# Tuning an antibody against a bacterial aspartic protease

The surface this antibody covers is a patch of strands and flanking loops, with acidic side chains scattered among aromatic and aliphatic ones. It belongs to a bacterial clan AA aspartic protease, and the binder is an Fv, a pair of heavy-chain and light-chain variable domains. All structures and binding outcomes here are computed, not measured.

Target sequence: MMMGSVNSRREAIIQFVVLGENHQRQAIKAVIDTGYTGFLTLPSAIITKLGLTWYMQEEGILGDGSLCMFNVFEATVIWDGQIKSIEINESETDPLVGMGLLDGYELNIQGFAGGLVTIKPLS

Starting antibody: VH: QVQLVQSGAEVKKPGASVKVSCKASGYTFLSKRVHWVRQAPGQGLEWMGWINTTYGVTNYAQKVQGRVTMTADTSTSTAYMDLRSLRSDDTAVYYCARRIGGSALQVWGQGTTVTVSS VL: DIVMTQTPLSLSVTPGQPASISCKSSQSLLELRRPNGLYWYLQKPGQPPQLLIYEVSKRASGVPDRFSGSGSGTDFTLKISRVEAEDVGIYYCMQVQEFRLTFGQGTKVEIK

The predicted pose of the binder on its target:
């Protein structure tokens, strides 16, 4: 089970470790975004620091409906005590956790500042 | 120049195990994921799974789940594929493969012939 | 896992003539994370496979422009506009979703 909290900006926050190409470890605080179908977004600076391997470009749709190309990288994370290989979308926003990482988990959010966030395996 | 060098040919009896090695050398931004693919005589390519060589994370094809173990030794840049309870239909050439950049599997080992016969 | 089905399994072509190979997926790739996760490989006799086409239609480095890929959803095609002697071998389509791979059965291309 993973635990986090709702911050003063009403974002559900979870923290976990992203592993780099040379055994680096980076703690990441990410906003949970159930509207994002991918796994995790990271800014370029973190991707470069961790030496993450480029995977491909992907087309996405921005909030204004316009098309944009996004770089995708390979990464390894520690998620609920397990090491997982995932795809990372490059984005300069705060890191986002999407439905890709929540697959197989129950998300519970107490919707107020300081509220508890829990992520529990469904099986 | 990136190269994948595999261990030599093996002859095994049914019920035995085989362990094939794949050593990486050269420079580049390689994916740490090593894929294993086999090819039975006169047959097509069959993906067996992958291992992340740095962290030991694995993902196996359903058909070999329970019989295969993939491991890695980061100090020697070597990945291993161990296939247990061998049957005659496990007779194949076993390849290791890795990506470079935006390509799928672009670097392949030379192949290791495993023959399973009584 | 997604099954990839190639047709034909064997193709005999007069030099200089076109060839076309079909690859069908058991599930539409449009329903999946990577709709363009479709690749083509050539395995020449006695060699490991080599990449020809990535992401449906993009030629790998050094691949002649007589090779082209197309398709979407369940139906994908590799075309060779003019088959040459060096094109002999077995052609495989491959799909990739979340780092898992599935190959088609292969299409053997021979020269008449």
């Amino acid at each position: 089970m993973m635990m986090g909290s709702v911050n003063s900006r009403r974002e559900a926050i979870i923290q976990f470790v992203v592993l780099g190409e040379n055994h680096q470890r980076q703690a990441i605080k990410a906003v949970i975004d159930t509207g994002y179908t991918g796994f995790l977004t990271l800014p370029s600076a973190i991707i470069t620091k961790l030496g993450l391997t480029w995977y491909m470009q992907e087309e996405g749709i921005l909030g204004d409906g316009s098309l944009c190309m996004f770089n995708v990288f390979e990464a390894t994370v520690i998620w609920d005590g397990q090491i997982k290989s995932i795809e990372i979308n490059e984005s300069e926003t705060d890191p986002l956790v999407g439905m890709g990482l929540l697959d197989g988990y129950e998300l519970n959010i107490q919707g107020f500042a300081g509220g508890l966030v829990t992520i529990k395996p469904l099986s | 120049q990136v190269q994948l060098v595999q261990s030599g040919a093996e002859v095994k009896k049914p019920g035995a195990s085989v362990k094939v090695s794949c050593k990486a050398s050269g420079y580049t931004f390689l994916s740490k994921r090593v894929h294993w693919v086999r090819q039975a005589p006169g047959q097509g390519l069959e993906w067996m799974g992958w291992i992340n060589t740095t962290y030991g994370v694995t993902n196996y094809a359903q058909k070999v789940q329970g019989r295969v173990t993939m491991t890695a030794d980061t100090s020697t840049s070597t990945a291993y594929m161990d296939l247990r309870s061998l049957r005659s239909d496990d007779t194949a050439v076993y390849y290791c493969a890795r990506r470079i950049g935006g390509s799928a599997l672009q670097v392949w080992g030379q192949g290791t012939t495993v023959t399973v016969s009584s | 896992d997604i099954v990839m089905t190639q047709t034909p399994l064997s193709l005999s072509v007069t030099p200089g003539q076109p060839a076309s190979i079909s690859c069908k997926s058991s599930q539409s790739l449009l329903e999946l994370r990577r709709p363009n996760g479709l690749y083509w490989y050539l395995q020449k006799p006695g060699q490991p496979p080599q990449l020809l086409i990535y992401e449906v239609s993009k030629r790998a480095s050094g691949v002649p422009d007589r090779f082209s890929g197309s398709g979407s959803g369940t139906d994908f095609t590799l075309k060779i506009s003019r088959v040459e002697a060096e094109d002999v071998g077995i052609y495989y389509c491959m799909q990739v979703q979340e780092f898992r791979l599935t190959f088609g059965q292969g299409t053997k291309v021979e020269i008449k």

Numbering runs sequentially along each chain rather than following an antibody scheme. Each round makes one mutation in the best design so far and is judged against that design.

## CDR-L1 and CDR-H2

After light-chain P35N, does the antibody bind the target more or less avidly? Prediction: more avidly, it seems.

Neither proline nor asparagine makes steady contact with the target, so contacts don't explain the gain. Replacing the rigid proline may let the loop settle differently. The mutation is carried forward.

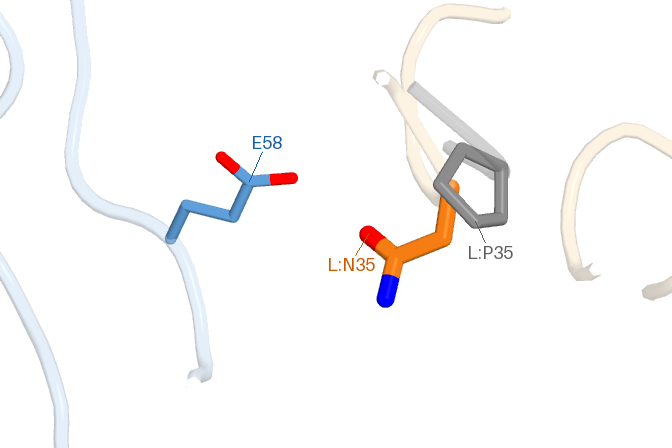
Light-chain P35N near target Glu58, with the old side chain in gray, the new one in orange and the target residue in blue. Throughout, dashed lines are the polar contacts of just the one model drawn; the text follows the consensus of the predictions, so the two can differ.

Is binding up, down or flat after heavy-chain Y55S? Prediction: sharply down.

The tyrosine rests against target Leu19 and Thr76 and hydrogen-bonds to the backbone of target Gly20 and His23. With serine, no reliable binding pose emerges. Serine keeps a hydroxyl but probably lacks the reach and surface to do either job, so tyrosine stays.

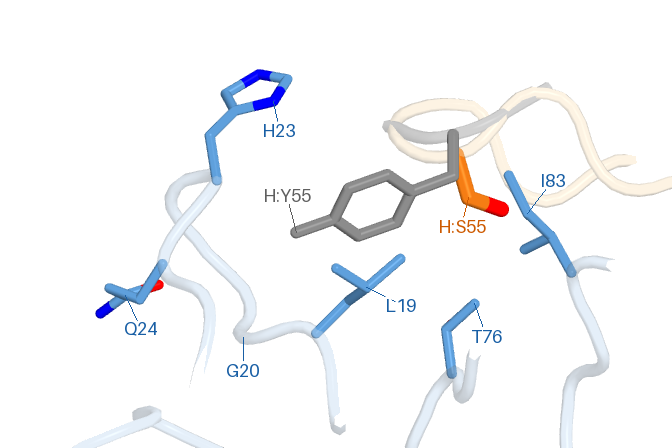
Heavy-chain Y55S laid onto the earlier design's pose, with target Leu19, Gly20, His23 and Thr76.

Does heavy-chain N52L make the association less stable? Prediction: no, stability is about the same.

Asparagine hydrogen-bonds to target Thr76, whereas leucine packs against it. Threonine offers both a hydroxyl and a methyl group, which may be why either partner suits it. With no gain, the mutation is dropped.

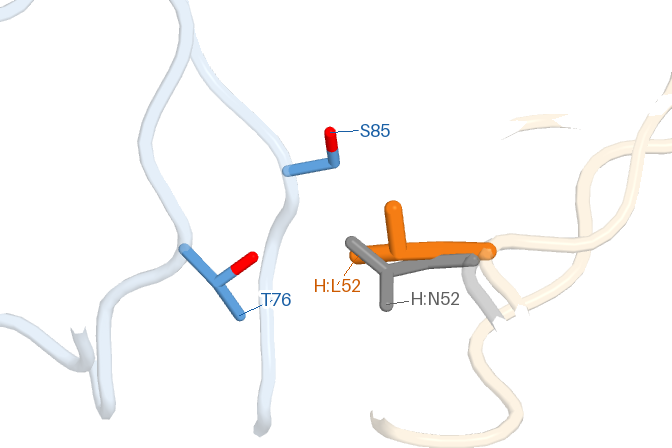
Heavy-chain N52L beside target Thr76 and Ser85.

## CDR-L1 and CDR-H3

If we swap in light-chain N36P, does the antibody hold on any differently? Prediction: not really.

Asparagine only grazes target Met56 and Gln57, and proline has no lasting contact, so there seems little to lose directly. Nearby, light-chain Arg34 gives up target Met56 and Glu58 but picks up Glu59. Asparagine is retained.

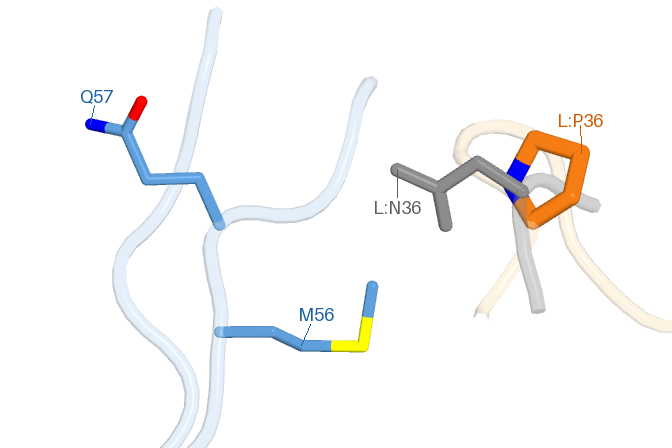
Light-chain N36P with target Met56 and Gln57.

Does heavy-chain S103F improve recognition of the target? Prediction: no, recognition worsens greatly.

Serine sits against target Tyr55 and Met56, and its backbone hydrogen-bonds to that tyrosine's backbone. The phenylalanine variant cannot be placed with confidence. Such a close approach probably leaves no room for a ring, and serine stays.

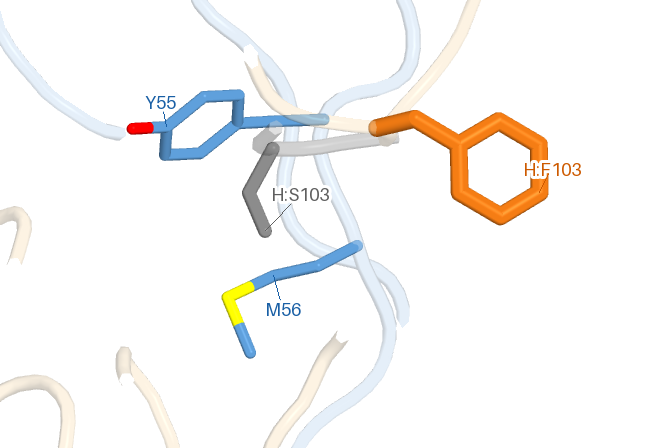
Heavy-chain S103F with target Tyr55 and Met56.

After light-chain N35R, does the antibody bind more or less avidly? Prediction: apparently neither.

Arginine, like the asparagine it replaces, finds no steady partner on the target. Simply adding positive charge near an acidic surface seems insufficient, and the mutation is set aside.

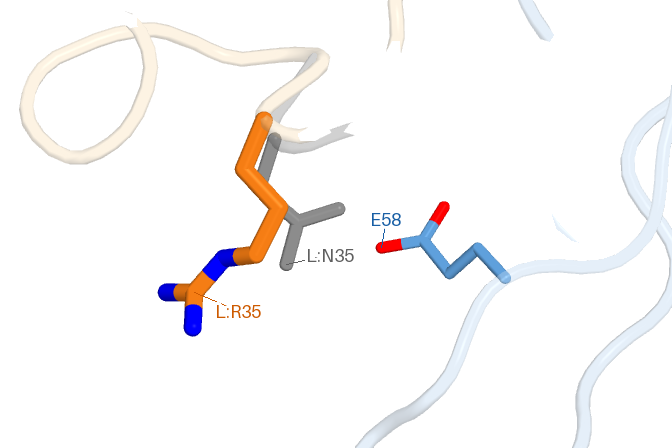
Light-chain N35R near target Glu58.

## Packing against the target's strands

Up, down or flat: where does binding go after light-chain F99L? Prediction: down.

Phenylalanine lies against target Tyr55, Glu74, Ile86 and Glu87. Leucine loses Glu74 while keeping the others, and neighboring contacts shift too. The broad ring probably fills this space better, so it remains.

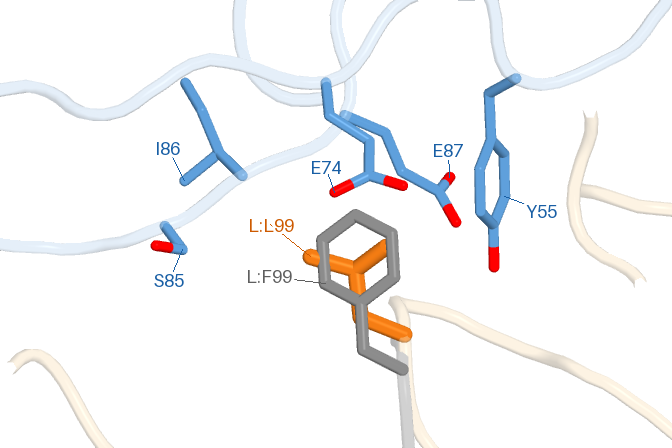
Light-chain F99L among target Tyr55, Glu74, Ser85, Ile86 and Glu87.

Does light-chain E55D destabilize the complex? Prediction: no, it is about as stable as before.

Glutamate touches target Met56, while the shorter aspartate keeps the charge but makes no steady contact. That touch may be dispensable, or offset by gains elsewhere, such as a backbone hydrogen bond from light-chain Arg34 to target Glu58. Glutamate stays.

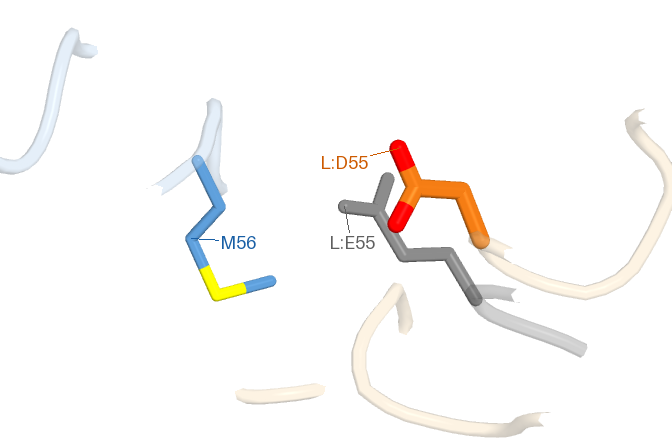
Light-chain E55D beside target Met56.

With heavy-chain V57L swapped in, does the antibody's hold change? Prediction: no, it is much the same.

Valine contacts target Ile83, and leucine extends this to Lys84 and Ser85. Meanwhile, heavy-chain Asn52 loses its hydrogen bond to target Thr76, and light-chain Arg33 its salt bridge to target Glu87. Gains and losses may cancel, and valine is kept.

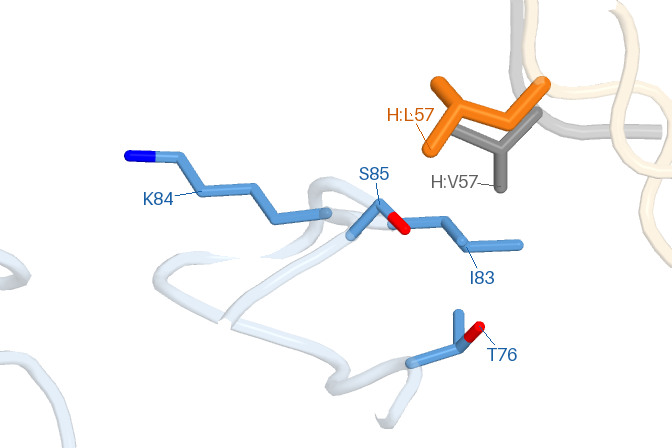
Heavy-chain V57L with target Thr76, Ile83, Lys84 and Ser85.

## The arginines of CDR-L1 and CDR-H1

Does light-chain R33Y confer better recognition? Prediction: no, recognition is far worse.

Arginine leans on target Phe39 and forms a salt bridge with target Glu87, while the tyrosine variant yields no trustworthy pose. That bridge also disappears with heavy-chain N52L and V57L at no apparent cost, so its loss alone is an unlikely explanation. Arginine's flexibility or overall charge may matter more, and it stays.

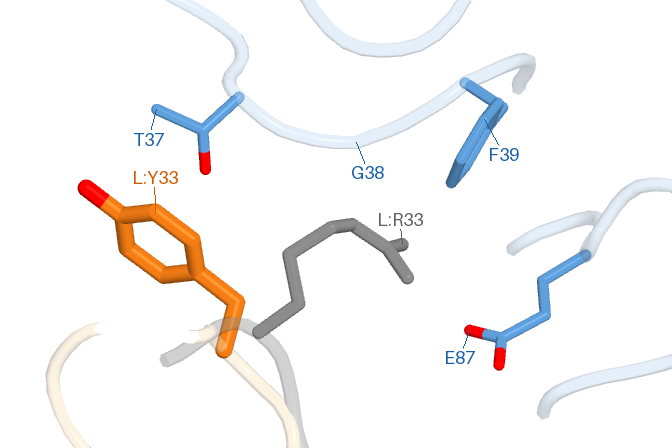
Light-chain R33Y with target Thr37, Gly38, Phe39 and Glu87.

After heavy-chain R33E, is the target bound more or less avidly? Prediction: far less avidly, it seems.

This arginine forms a salt bridge with target Glu74. With glutamate, the antibody's placement becomes uncertain, plausibly because attraction turns into repulsion between two acids. The mutation is rejected.

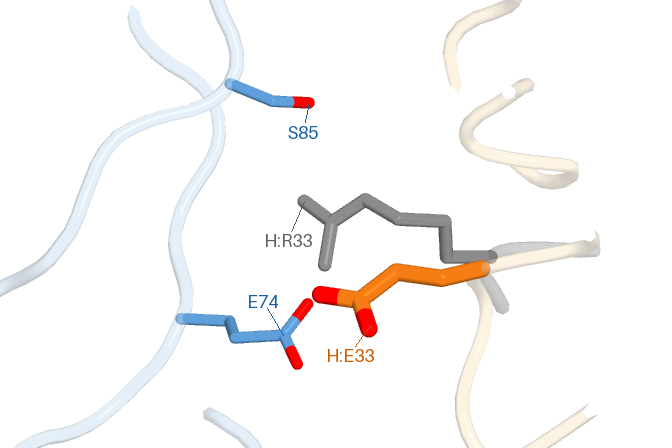
Heavy-chain R33E laid onto the earlier design's pose, with target Glu74 and Ser85.

Does light-chain R34Y send binding up or down, or leave it flat? Prediction: steeply down.

Arginine packs against target Met56 and pairs with target Glu58 and Glu87. The variant has no dependable pose to inspect, but a neutral ring cannot form those salt bridges, which likely contributes to the drop. Arginine remains.

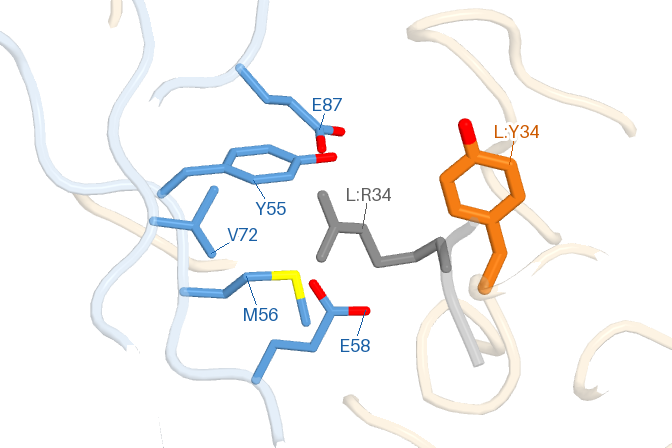
Light-chain R34Y laid onto the earlier design's pose, with target Met56, Glu58, Val72 and Glu87.

## CDR-L3 and CDR-L1

Does light-chain E98P make the association less stable? Prediction: no, it becomes more stable.

Glutamate merely brushes target Phe39 and Glu87, whereas proline settles against Glu87. Light-chain Val96 also gains contact with target Met56, and light-chain Phe99 with target Phe39, though some polar contacts elsewhere are lost. Removing a negative charge beside target Glu87 may help, as may stiffening the loop. Proline joins light-chain Asn35 in the best design so far.

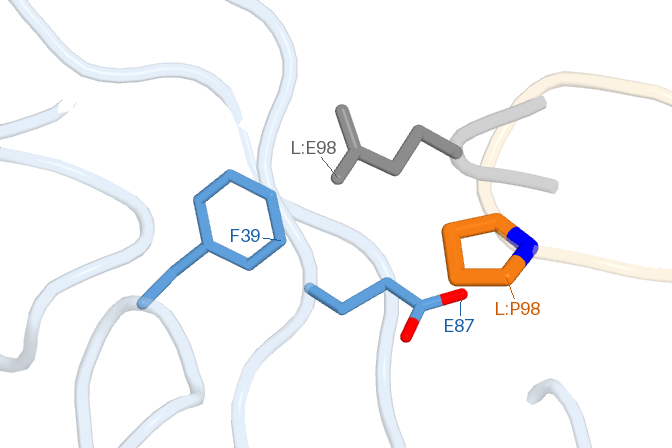
Light-chain E98P with target Phe39 and Glu87.

If we now swap in light-chain N35P, does the antibody hold on any differently? Prediction: yes, it holds on better.

Asparagine only skims target Glu59, but the restored proline packs against target Met69, a contact it lacks in the starting design. Heavy-chain Lys32 also regains target Glu21. Since the opposite mutation is favored before light-chain E98P, the preference here appears to depend on that change. The reversion is kept.

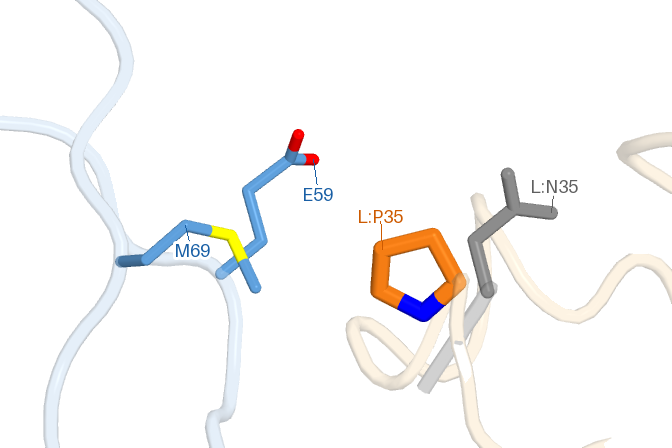
Light-chain N35P with target Glu59 and Met69.

Does light-chain Q97R improve recognition? Prediction: no, it worsens recognition greatly.

Glutamine has only a glancing contact with target Tyr55, while arginine makes a backbone hydrogen bond to it. These contacts don't account for the large decline. Glutamine stays.

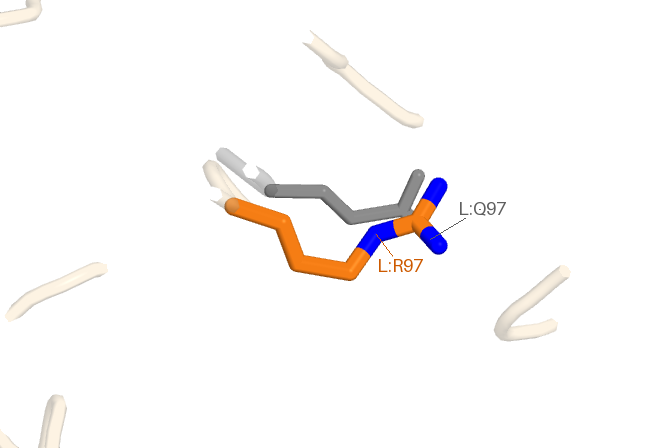
Light-chain Q97R, with no target residue close enough to be drawn.

After light-chain G37S, does the antibody bind more or less avidly? Prediction: neither, as binding looks unchanged.

Glycine scarcely reaches target Met56, and serine rests against it. There seems to be room for a small side chain but no reward for adding this one, so glycine remains.

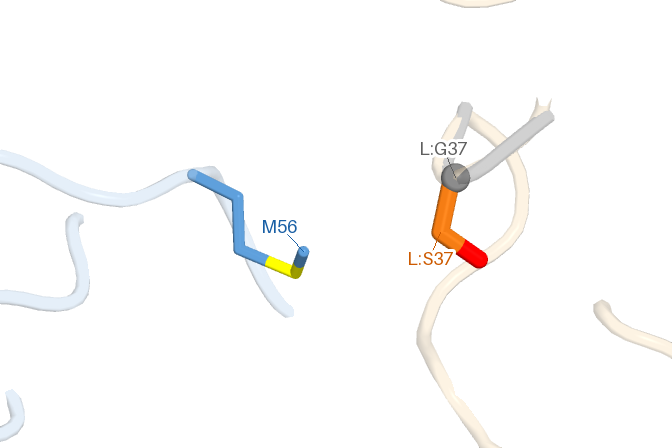
Light-chain G37S beside target Met56.

## The whole interface

The best design overall is: VH: QVQLVQSGAEVKKPGASVKVSCKASGYTFLSKRVHWVRQAPGQGLEWMGWINTTYGVTNYAQKVQGRVTMTADTSTSTAYMDLRSLRSDDTAVYYCARRIGGSALQVWGQGTTVTVSS VL: DIVMTQTPLSLSVTPGQPASISCKSSQSLLELRRPNGLYWYLQKPGQPPQLLIYEVSKRASGVPDRFSGSGSGTDFTLKISRVEAEDVGIYYCMQVQPFRLTFGQGTKVEIK

Because light-chain position 35 returns to proline, this design differs from the start only by light-chain E98P. It is predicted to bind far better than the starting antibody, and its interface is modelled with confidence.

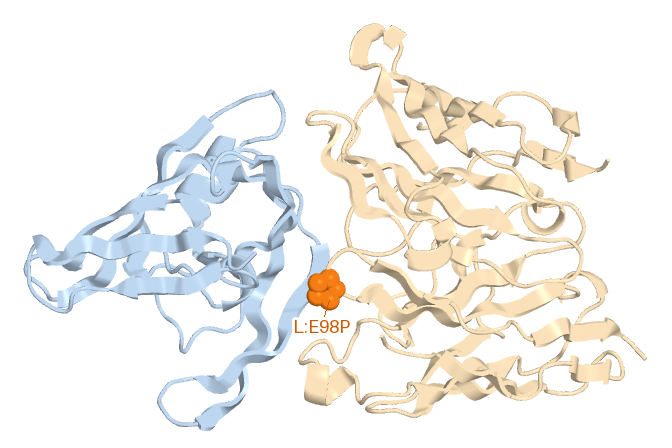
The final complex, with the target in pale blue, the antibody in pale orange and the side chain changed by light-chain E98P as orange spheres.

What does this target want from a binder? The predictions favor positive charge facing its glutamates. In the final model, heavy-chain Arg33 and the untested heavy-chain Arg99 pair with target Glu74, and light-chain Arg34 pairs with target Glu87. Light-chain position 33 also favors arginine over tyrosine, although it ends up against target Glu59 without a salt bridge.

Around those charges, the predictions favor aromatic rings at heavy-chain Tyr55 and light-chain Phe99, and a small residue at heavy-chain Ser103, where the backbones meet. They prefer proline at light-chain position 98 and, once that is present, at light-chain position 35.

They argue against shrinking those rings, crowding heavy-chain position 103, replacing the tested arginines with an acid or a neutral ring, and putting arginine at light-chain position 97. An extra contact alone does not guarantee better predicted binding, and a position is worth revisiting after another part of the interface changes.